Mutations in a minibinder designed against dUTP diphosphatase

Target, dUTP diphosphatase: MRIRYVKTRDVKDPSYGTKGSAGIDFFVPNDLDSFTVYPGNSILIPSGIKVELPDETALIAFNKSGVCTKQFLQVGACVVDSDYRGEIHLHVFNYSNQIQHVNKGQKLVQFLLLPYHQATLIPLLDADFSTTERGEGGFGSTGL

Starting binder: MTLREGIIAYLRNLRRIARIVAGYPPPVVRAVRAEQRAARRVRRYLDEHGARGDAEQIRLFQDLGRAFDDFKAEVIRAL

The predicted pose of the binder on its target:
């Protein structure tokens, strides 16, 4: 399974941190100065990355533990669908009462590649519908 | 955007994530639902109080962060 990607900004390549890591680290682009995240706010940071995901997969965003606990920054729930070709954005919440900074080159968010299933829906005529030993009996025992 | 606007978007995306993992093992499904509950508590706080930055706000977001990390751990076990 492969993810092909392009960089649209001066940014470190996305990478797994270790061989045992399930998550792909994404970095803040270097062509951006630090972001100020004011108390009571969240921001979207452009990642400088576009991806080609395998069919029936999605990228799901997760926290980097040190960022969340030490900087009071929560990563937003983010989904990248397999057909999305735009720039991925990194969402962070400042839930403290202090100004927080997100620095260029910072390892900010981790994405996991998740498989999912999308079924093909095939309409049938009644005459073609299959039966089983259970049949239509699933409701009868409960007083339907 | 404000924290309130952010948490609304967070919950919208979490519904999409819940659909993606609906066929995953029960511990994964339970973990994403626990995260939804934690995010809804944050939403209720922000609806009632606004973004005050007080100890309760911080605790609710840290609870959400723990639920988020628990969901991540369950996803990793299932992969």
């Amino acid at each position: 399974m492969r993810i092909r990607y392009v960089k649209t900004r001066d940014v470190k390549d996305p990478s797994y941190g270790t061989k045992g890591s399930a998550g792909i680290d994404f970095f803040v682009p270097n062509d951006l100065d630090s972001f100020t995240v004011y108390p009571g706010n969240s921001i979207l940071i452009p990642s400088g990355i576009k991806v080609e995901l395998p069919d029936e997969t999605a990228l799901i965003a997760f926290n980097k533990s040190g960022v969340c606990t030490k900087q009071f920054l929560q990563v937003g729930a983010c989904v990248v669908d397999s057909d999305y070709r735009g720039e991925i954005h990194l969402h962070v919440f400042n839930y403290s009462n202090q100004i927080q900074h997100v620095n260029k080159g910072q390892k900010l968010v981790q994405f996991l590649l998740l498989p999912y299933h999308q079924a093909t829906l095939i309409p049938l005529l009644d005459a073609d519908f299959s039966t089983t030993e259970r049949g239509e009996g699933g409701f009868g025992s409960t007083g339907l | 955007m404000t924290l309130r606007e952010g948490i609304i978007a967070y919950l919208r995306n979490l519904r999409r994530i819940a659909r993606i993992v609906a066929g995953y093992p029960p511990p994964v499904v339970r973990a994403v639902r626990a995260e939804q509950r934690a995010a809804r508590r944050v939403r209720r706080y922000l609806d009632e109080h606004g973004a005050r930055g007080d100890a309760e706000q911080i605790r609710l977001f840290q609870d959400l962060g723990r639920a988020f990390d628990d969901f991540k751990a369950e996803v990793i076990r299932a992969l």

All structures and changes in binding described here are computational predictions, and none has been confirmed by measurement.

The first mutant combines I58Q and K72E in the binder's third helix. Ile58 rests against target Phe72, Tyr95 and Ser96, while Lys72 contacts target Phe62 and Leu112 and hydrogen-bonds to Gln110. The pair has essentially no effect on predicted binding and is not kept. The target's Phe72 and Leu112 lose these contacts, but Glu72 retains the hydrogen bond and binder Asp69 gains one to target Asn63, which may compensate.

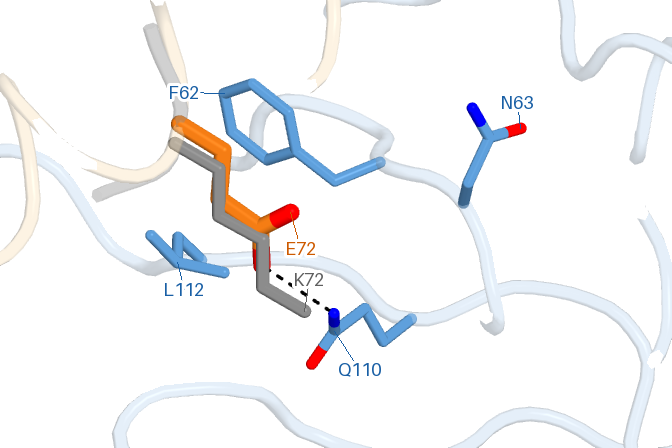
K72E near target Phe62, Asn63, Gln110 and Leu112, with the old side chain gray, the new one orange and target residues blue. Only one of the repeated predictions is pictured each time, with dashes for its possible hydrogen bonds; some don't hold up in repeat predictions, and the text doesn't count them.

K72H alone replaces the same lysine beside target Phe62, Gln110 and Leu112. This mutant is predicted to preserve affinity, and the starting design stays. His72 keeps only the Phe62 contact, suggesting that the hydrogen bond to Gln110 is dispensable.

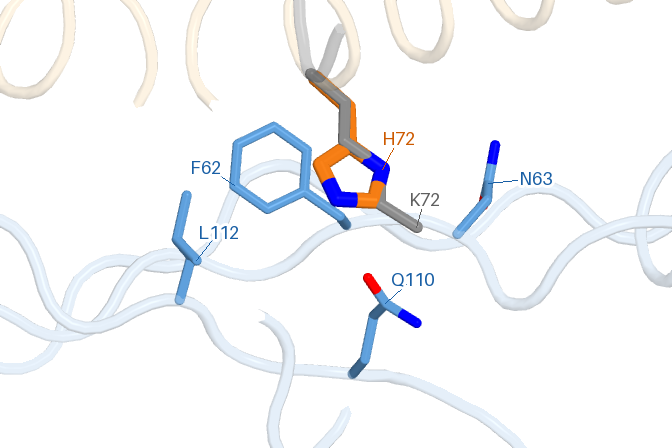
K72H with target Phe62, Asn63, Gln110 and Leu112.

V21I enlarges a first-helix residue that grazes target Leu114. Predicted binding holds steady, and the mutation is dropped. Isoleucine reaches Leu114 no better, so the extra carbon seems to add little.

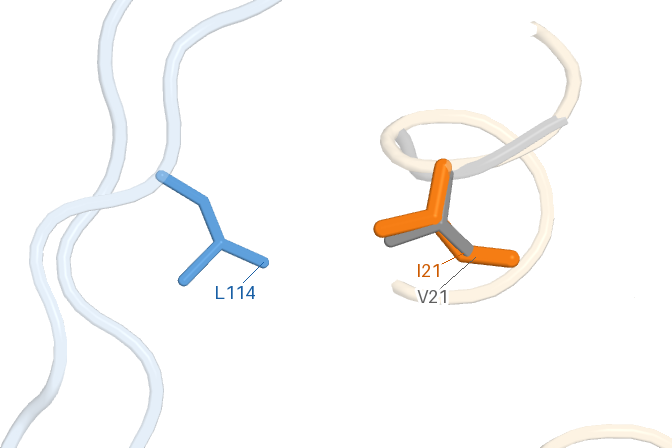
V21I beside target Leu114.

F61Y adds a hydroxyl to a third-helix ring that lies against target Phe93 and Tyr95. After this mutation the modelled affinity is about the same, so Phe61 stays. Tyr61 keeps Tyr95 but exchanges Phe93 for Gln74, apparently an even trade.

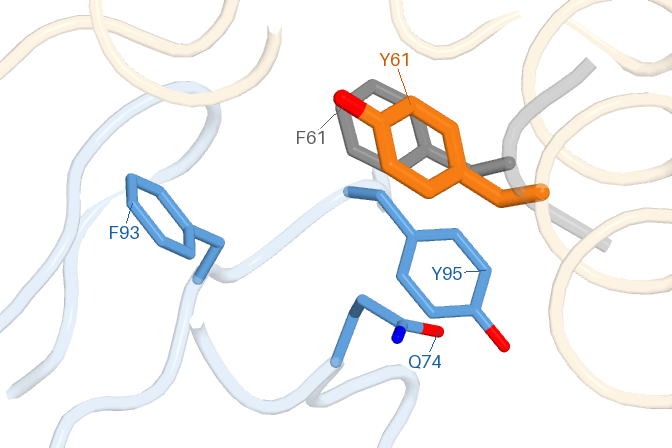
F61Y with target Gln74, Phe93 and Tyr95.

The next mutant pairs L3N with K72H. Leu3, at the start of the first helix, touches target Gly40, Asn41 and Phe93 and shares a backbone hydrogen bond with Gly40; Lys72 meets target Phe62, Gln110 and Leu112. Against the best design so far, the predicted advantage goes to the mutant, and both mutations are carried forward. Asn3 keeps the leucine's contacts and adds hydrogen bonds to the backbone of target Ser42 and Asn94, while His72 touches Phe62 and Gln110. Since K72H alone was neutral, the gain probably comes from the asparagine amide, which can pair with exposed backbone groups as leucine's side chain cannot.

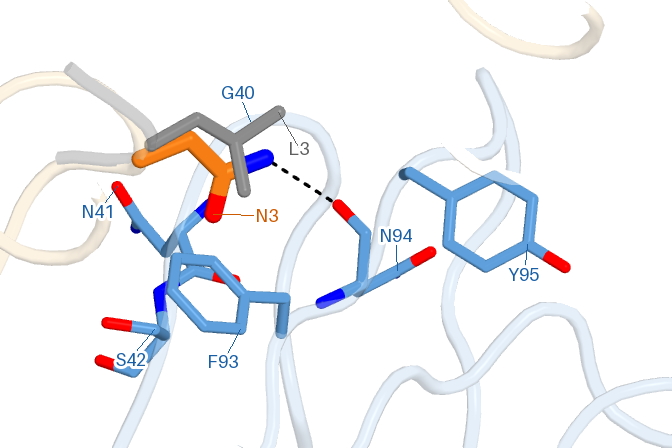
L3N with target Gly40, Asn41, Ser42, Phe93, Asn94 and Tyr95.

N13L and R16W alter neighboring turns of the first helix. Asn13 hydrogen-bonds to the backbone of target Ala77, and Arg16 lies against target Val79 and forms a salt bridge with Asp81. Together the mutations greatly weaken predicted binding and are discarded. The new side chains still touch Ala77 and Val79, but the hydrogen bond and salt bridge are gone. This target loop probably needs polar partners, although the two losses cannot be weighed separately.

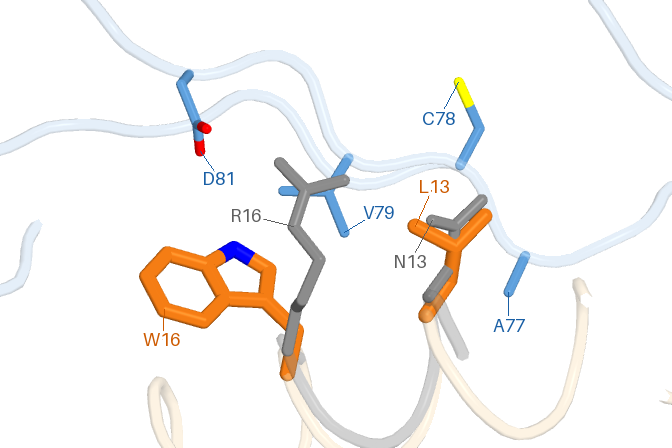
N13L and R16W with target Ala77, Cys78, Val79 and Asp81.

G53A adds a methyl group in the loop before the third helix, where glycine only brushes target Tyr95, Ser96 and Asn97. The mutant is classed as affinity-preserving by prediction and is not adopted. Ala53 settles against Ser96 and Asn97, but binder Gln57 loses its hydrogen bond to the Tyr95 backbone, perhaps cancelling the benefit.

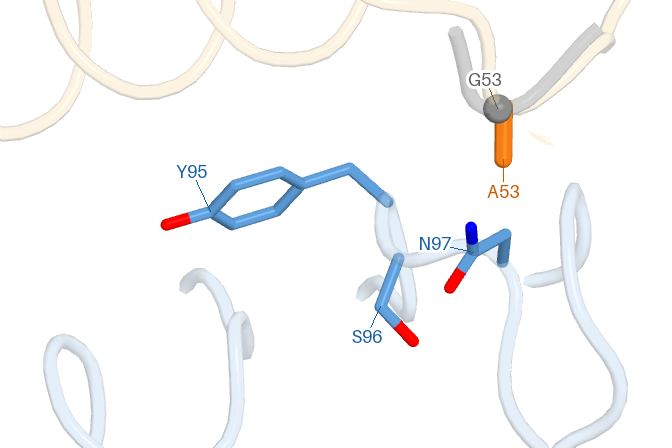
G53A with target Tyr95, Ser96 and Asn97.

V32L changes a second-helix residue with no stable target contact. Computed binding is little changed, and valine stays. Leucine also lies away from the interface, which likely explains the result.

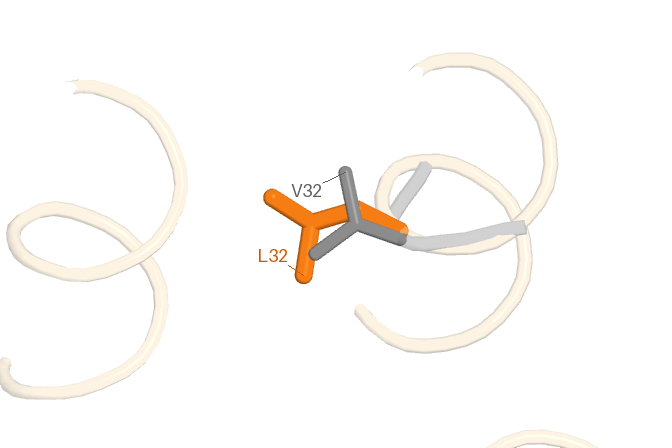
V32L, with no target residue close enough to be drawn.

M1F and I17L are tried together. The binder's terminal Met1 touches target Ser42 and Leu44, with a backbone hydrogen bond to Ser42, and first-helix Ile17 contacts target Ile60 and Val79. After these mutations the predicted affinity is lower, and neither is kept. Phe1 retains its contacts and adds target His91, whereas Leu17 loses Val79. Leucine's different branching may fit less well, but neither mutation is tested alone.

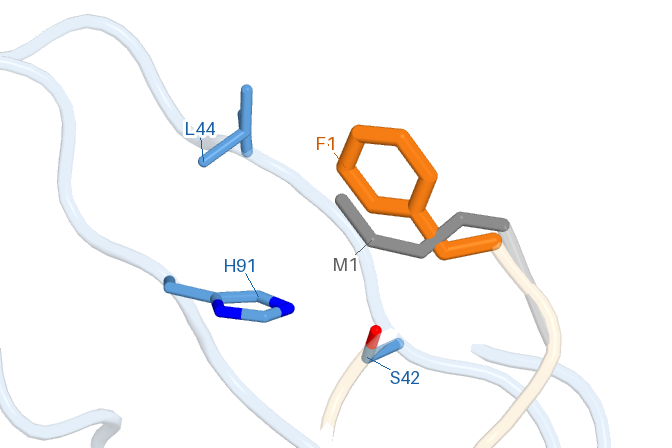
M1F with target Ser42, Leu44 and His91.

A51Q is combined with F61H. Loop residue Ala51 touches target Gly40, and Phe61 now sits against target Gln74, Phe93 and Tyr95. The best design so far holds a large predicted advantage over this mutant and is retained. Gln51 still meets Gly40, but His61 keeps only Tyr95, and binder Met1 loses its backbone bond to target Ser42. A smaller, more polar ring may cover the aromatic patch poorly, or the glutamine may crowd the binder's nearby N-terminus.

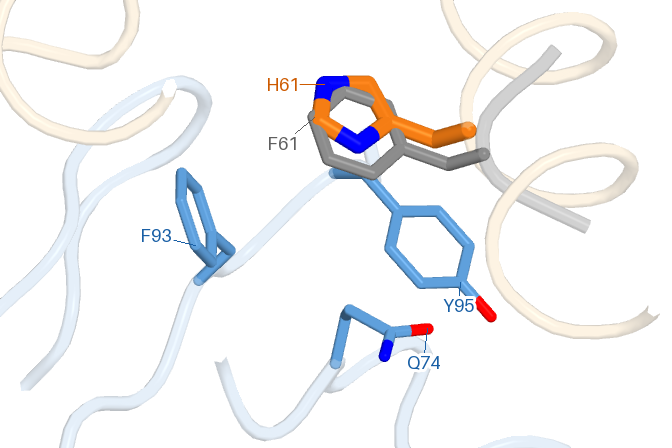
F61H with target Gln74, Phe93 and Tyr95.

R52V replaces a loop arginine that just reaches target Asn97. It has no clear effect on predicted binding and is left out. Valine makes no lasting target contact, so the arginine presumably contributes little.

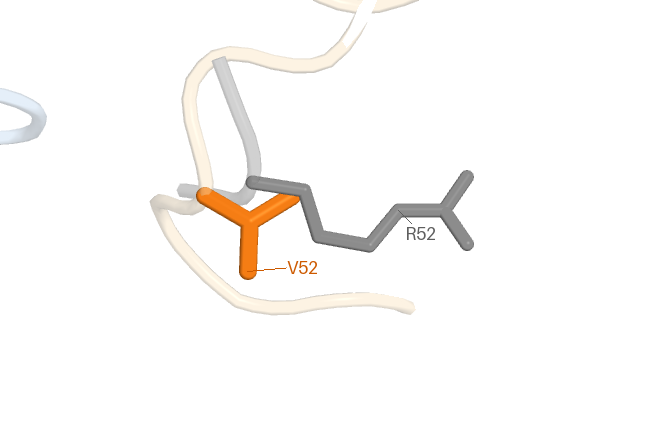
R52V, with no target residue near enough to be shown.

F61W enlarges the ring facing target Gln74, Phe93 and Tyr95. The mutant is predicted to be affinity-enhancing and becomes the best design so far. Trp61 touches the same residues, and binder Asn3 gains a hydrogen bond to the backbone of target Asn41. The broader indole probably covers the patch more fully, which fits the lack of gain from tyrosine, a ring no larger than phenylalanine's.

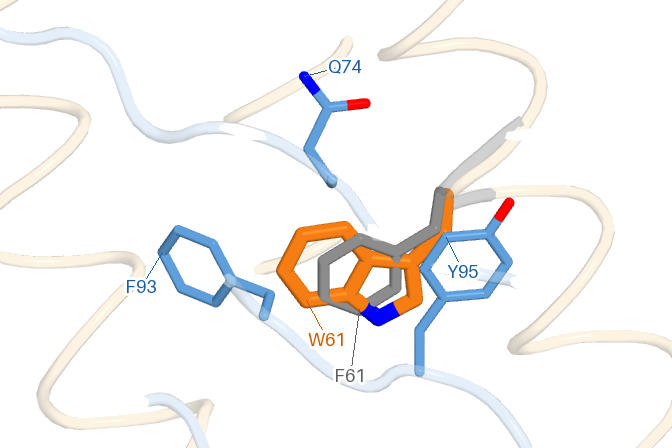
F61W with target Gln74, Phe93 and Tyr95.

F68M changes a third-helix residue lying against target Phe62 and Asn63. Predicted binding improves, and the mutation is carried forward. Met68 has the same partners, and binder Ile17 gains a contact with target Ala77, while the binder's C-terminal end loses some with target Leu112 and Leu114. These contacts do not explain the gain, though flexible methionine may fit the surface more easily than a rigid ring.

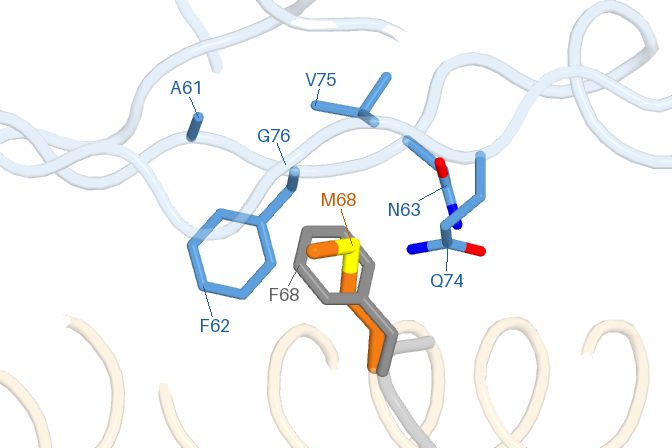
F68M with target Ala61, Phe62, Asn63, Gln74, Val75 and Gly76.

D69N removes the charge from the next binder residue, which only skims target Asn63. The expected affinity afterwards is about the same, and Asp69 stays. Asn69 is equally peripheral, so charge here seems to matter little.

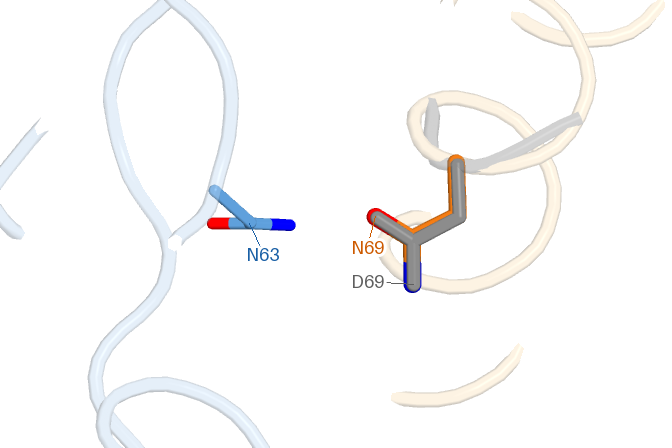
D69N beside target Asn63.

I7A and L64E affect the first and third helices, where Ile7 lightly touches target Phe93 and Leu64 rests against target Gln74. The predicted comparison strongly favors the best design so far, and the pair is discarded. Ala7 loses touch with the target, Glu64 nearly does, and binder Met1 and Asn3 lose their hydrogen bonds to target Ser42. A cavity at position 7, a partly buried charge at 64, or both may unsettle the binder's N-terminal contacts.

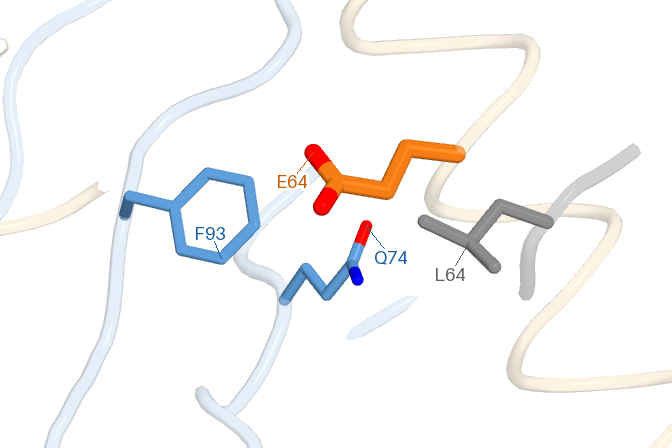
L64E with target Gln74 and Phe93.

H72R replaces the binder histidine that now contacts target Phe62 and Leu112. It leaves predicted binding about the same and is not kept. Arg72 retains both contacts and hydrogen-bonds to target Gln110, which again suggests that this bond adds little.

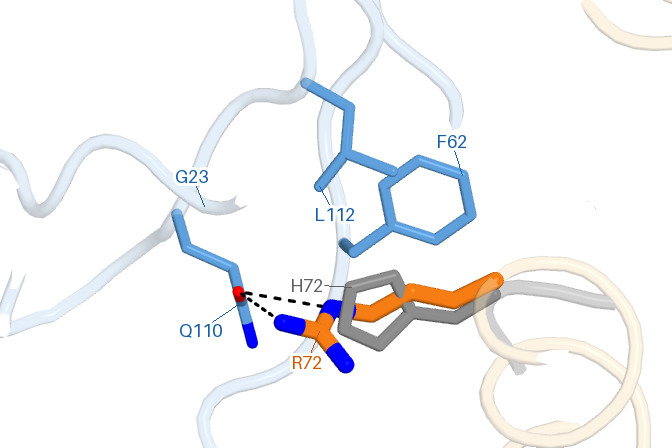
H72R with target Gly23, Phe62, Gln110 and Leu112.

N13Q and I20F both lie in the first helix, where Asn13 bonds to the backbone of target Ala77 and Ile20 contacts target Leu114 and Tyr116. The mutant is computed to preserve affinity and is not adopted. Gln13 bonds to the backbone of target Val79 instead, and Phe20 additionally reaches target Thr57, Ala58 and Pro115, while binder Ile17 loses Ala77. The wider contact brings no net gain, possibly because the changes offset each other.

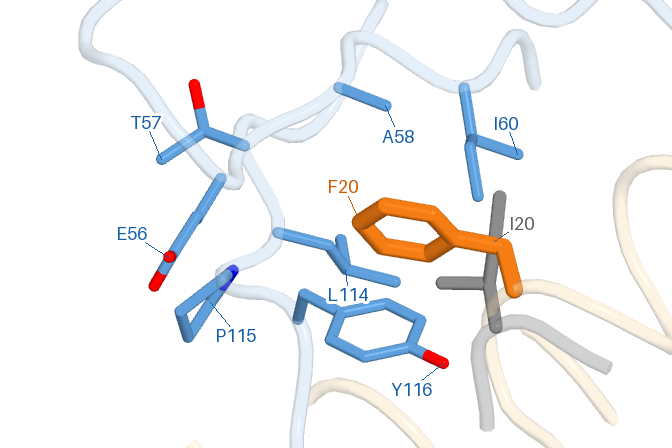
I20F with target Thr57, Ala58, Ile60, Leu114, Pro115 and Tyr116.

The best design overall carries L3N, F61W, F68M and K72H. It is predicted to bind far better than the starting design, with a confidently modelled interface.

Final binder: MTNREGIIAYLRNLRRIARIVAGYPPPVVRAVRAEQRAARRVRRYLDEHGARGDAEQIRLWQDLGRAMDDFHAEVIRAL

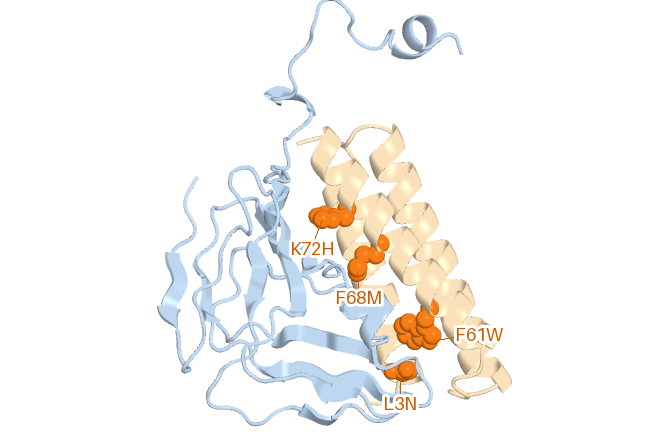
The final complex, with the target pale blue, the binder pale orange and side chains that differ from the start shown as orange spheres.

For this target, the predictions favor a binder whose first and third helices combine hydrophobic contact with well-placed polar groups. Position 3 favors asparagine, bonding to the target backbone at Asn41, Ser42 and Asn94. Position 61 favors a large aromatic ring against target Gln74, Phe93 and Tyr95, and position 68 favors methionine over phenylalanine at target Phe62 and Asn63. A hydrogen-bonding amide at 13 and arginine at 16 appear to suit the target loop from Ala77 to Asp81. Binder Tyr10, Ile17, Ile20, Phe71 and Val75 supply further nonpolar contact, while position 72 accepts lysine, histidine or arginine, and the substitutions tried at 21, 32, 52, 53 and 69 make little difference.

The predictions disfavor making both 13 and 16 hydrophobic, shrinking Ile7 while placing a charge at 64, and combining histidine at 61 with glutamine at 51. Phenylalanine at 1 with leucine at 17 carries a smaller predicted cost. Each of these warnings applies to the pair, since its mutations are not tested separately.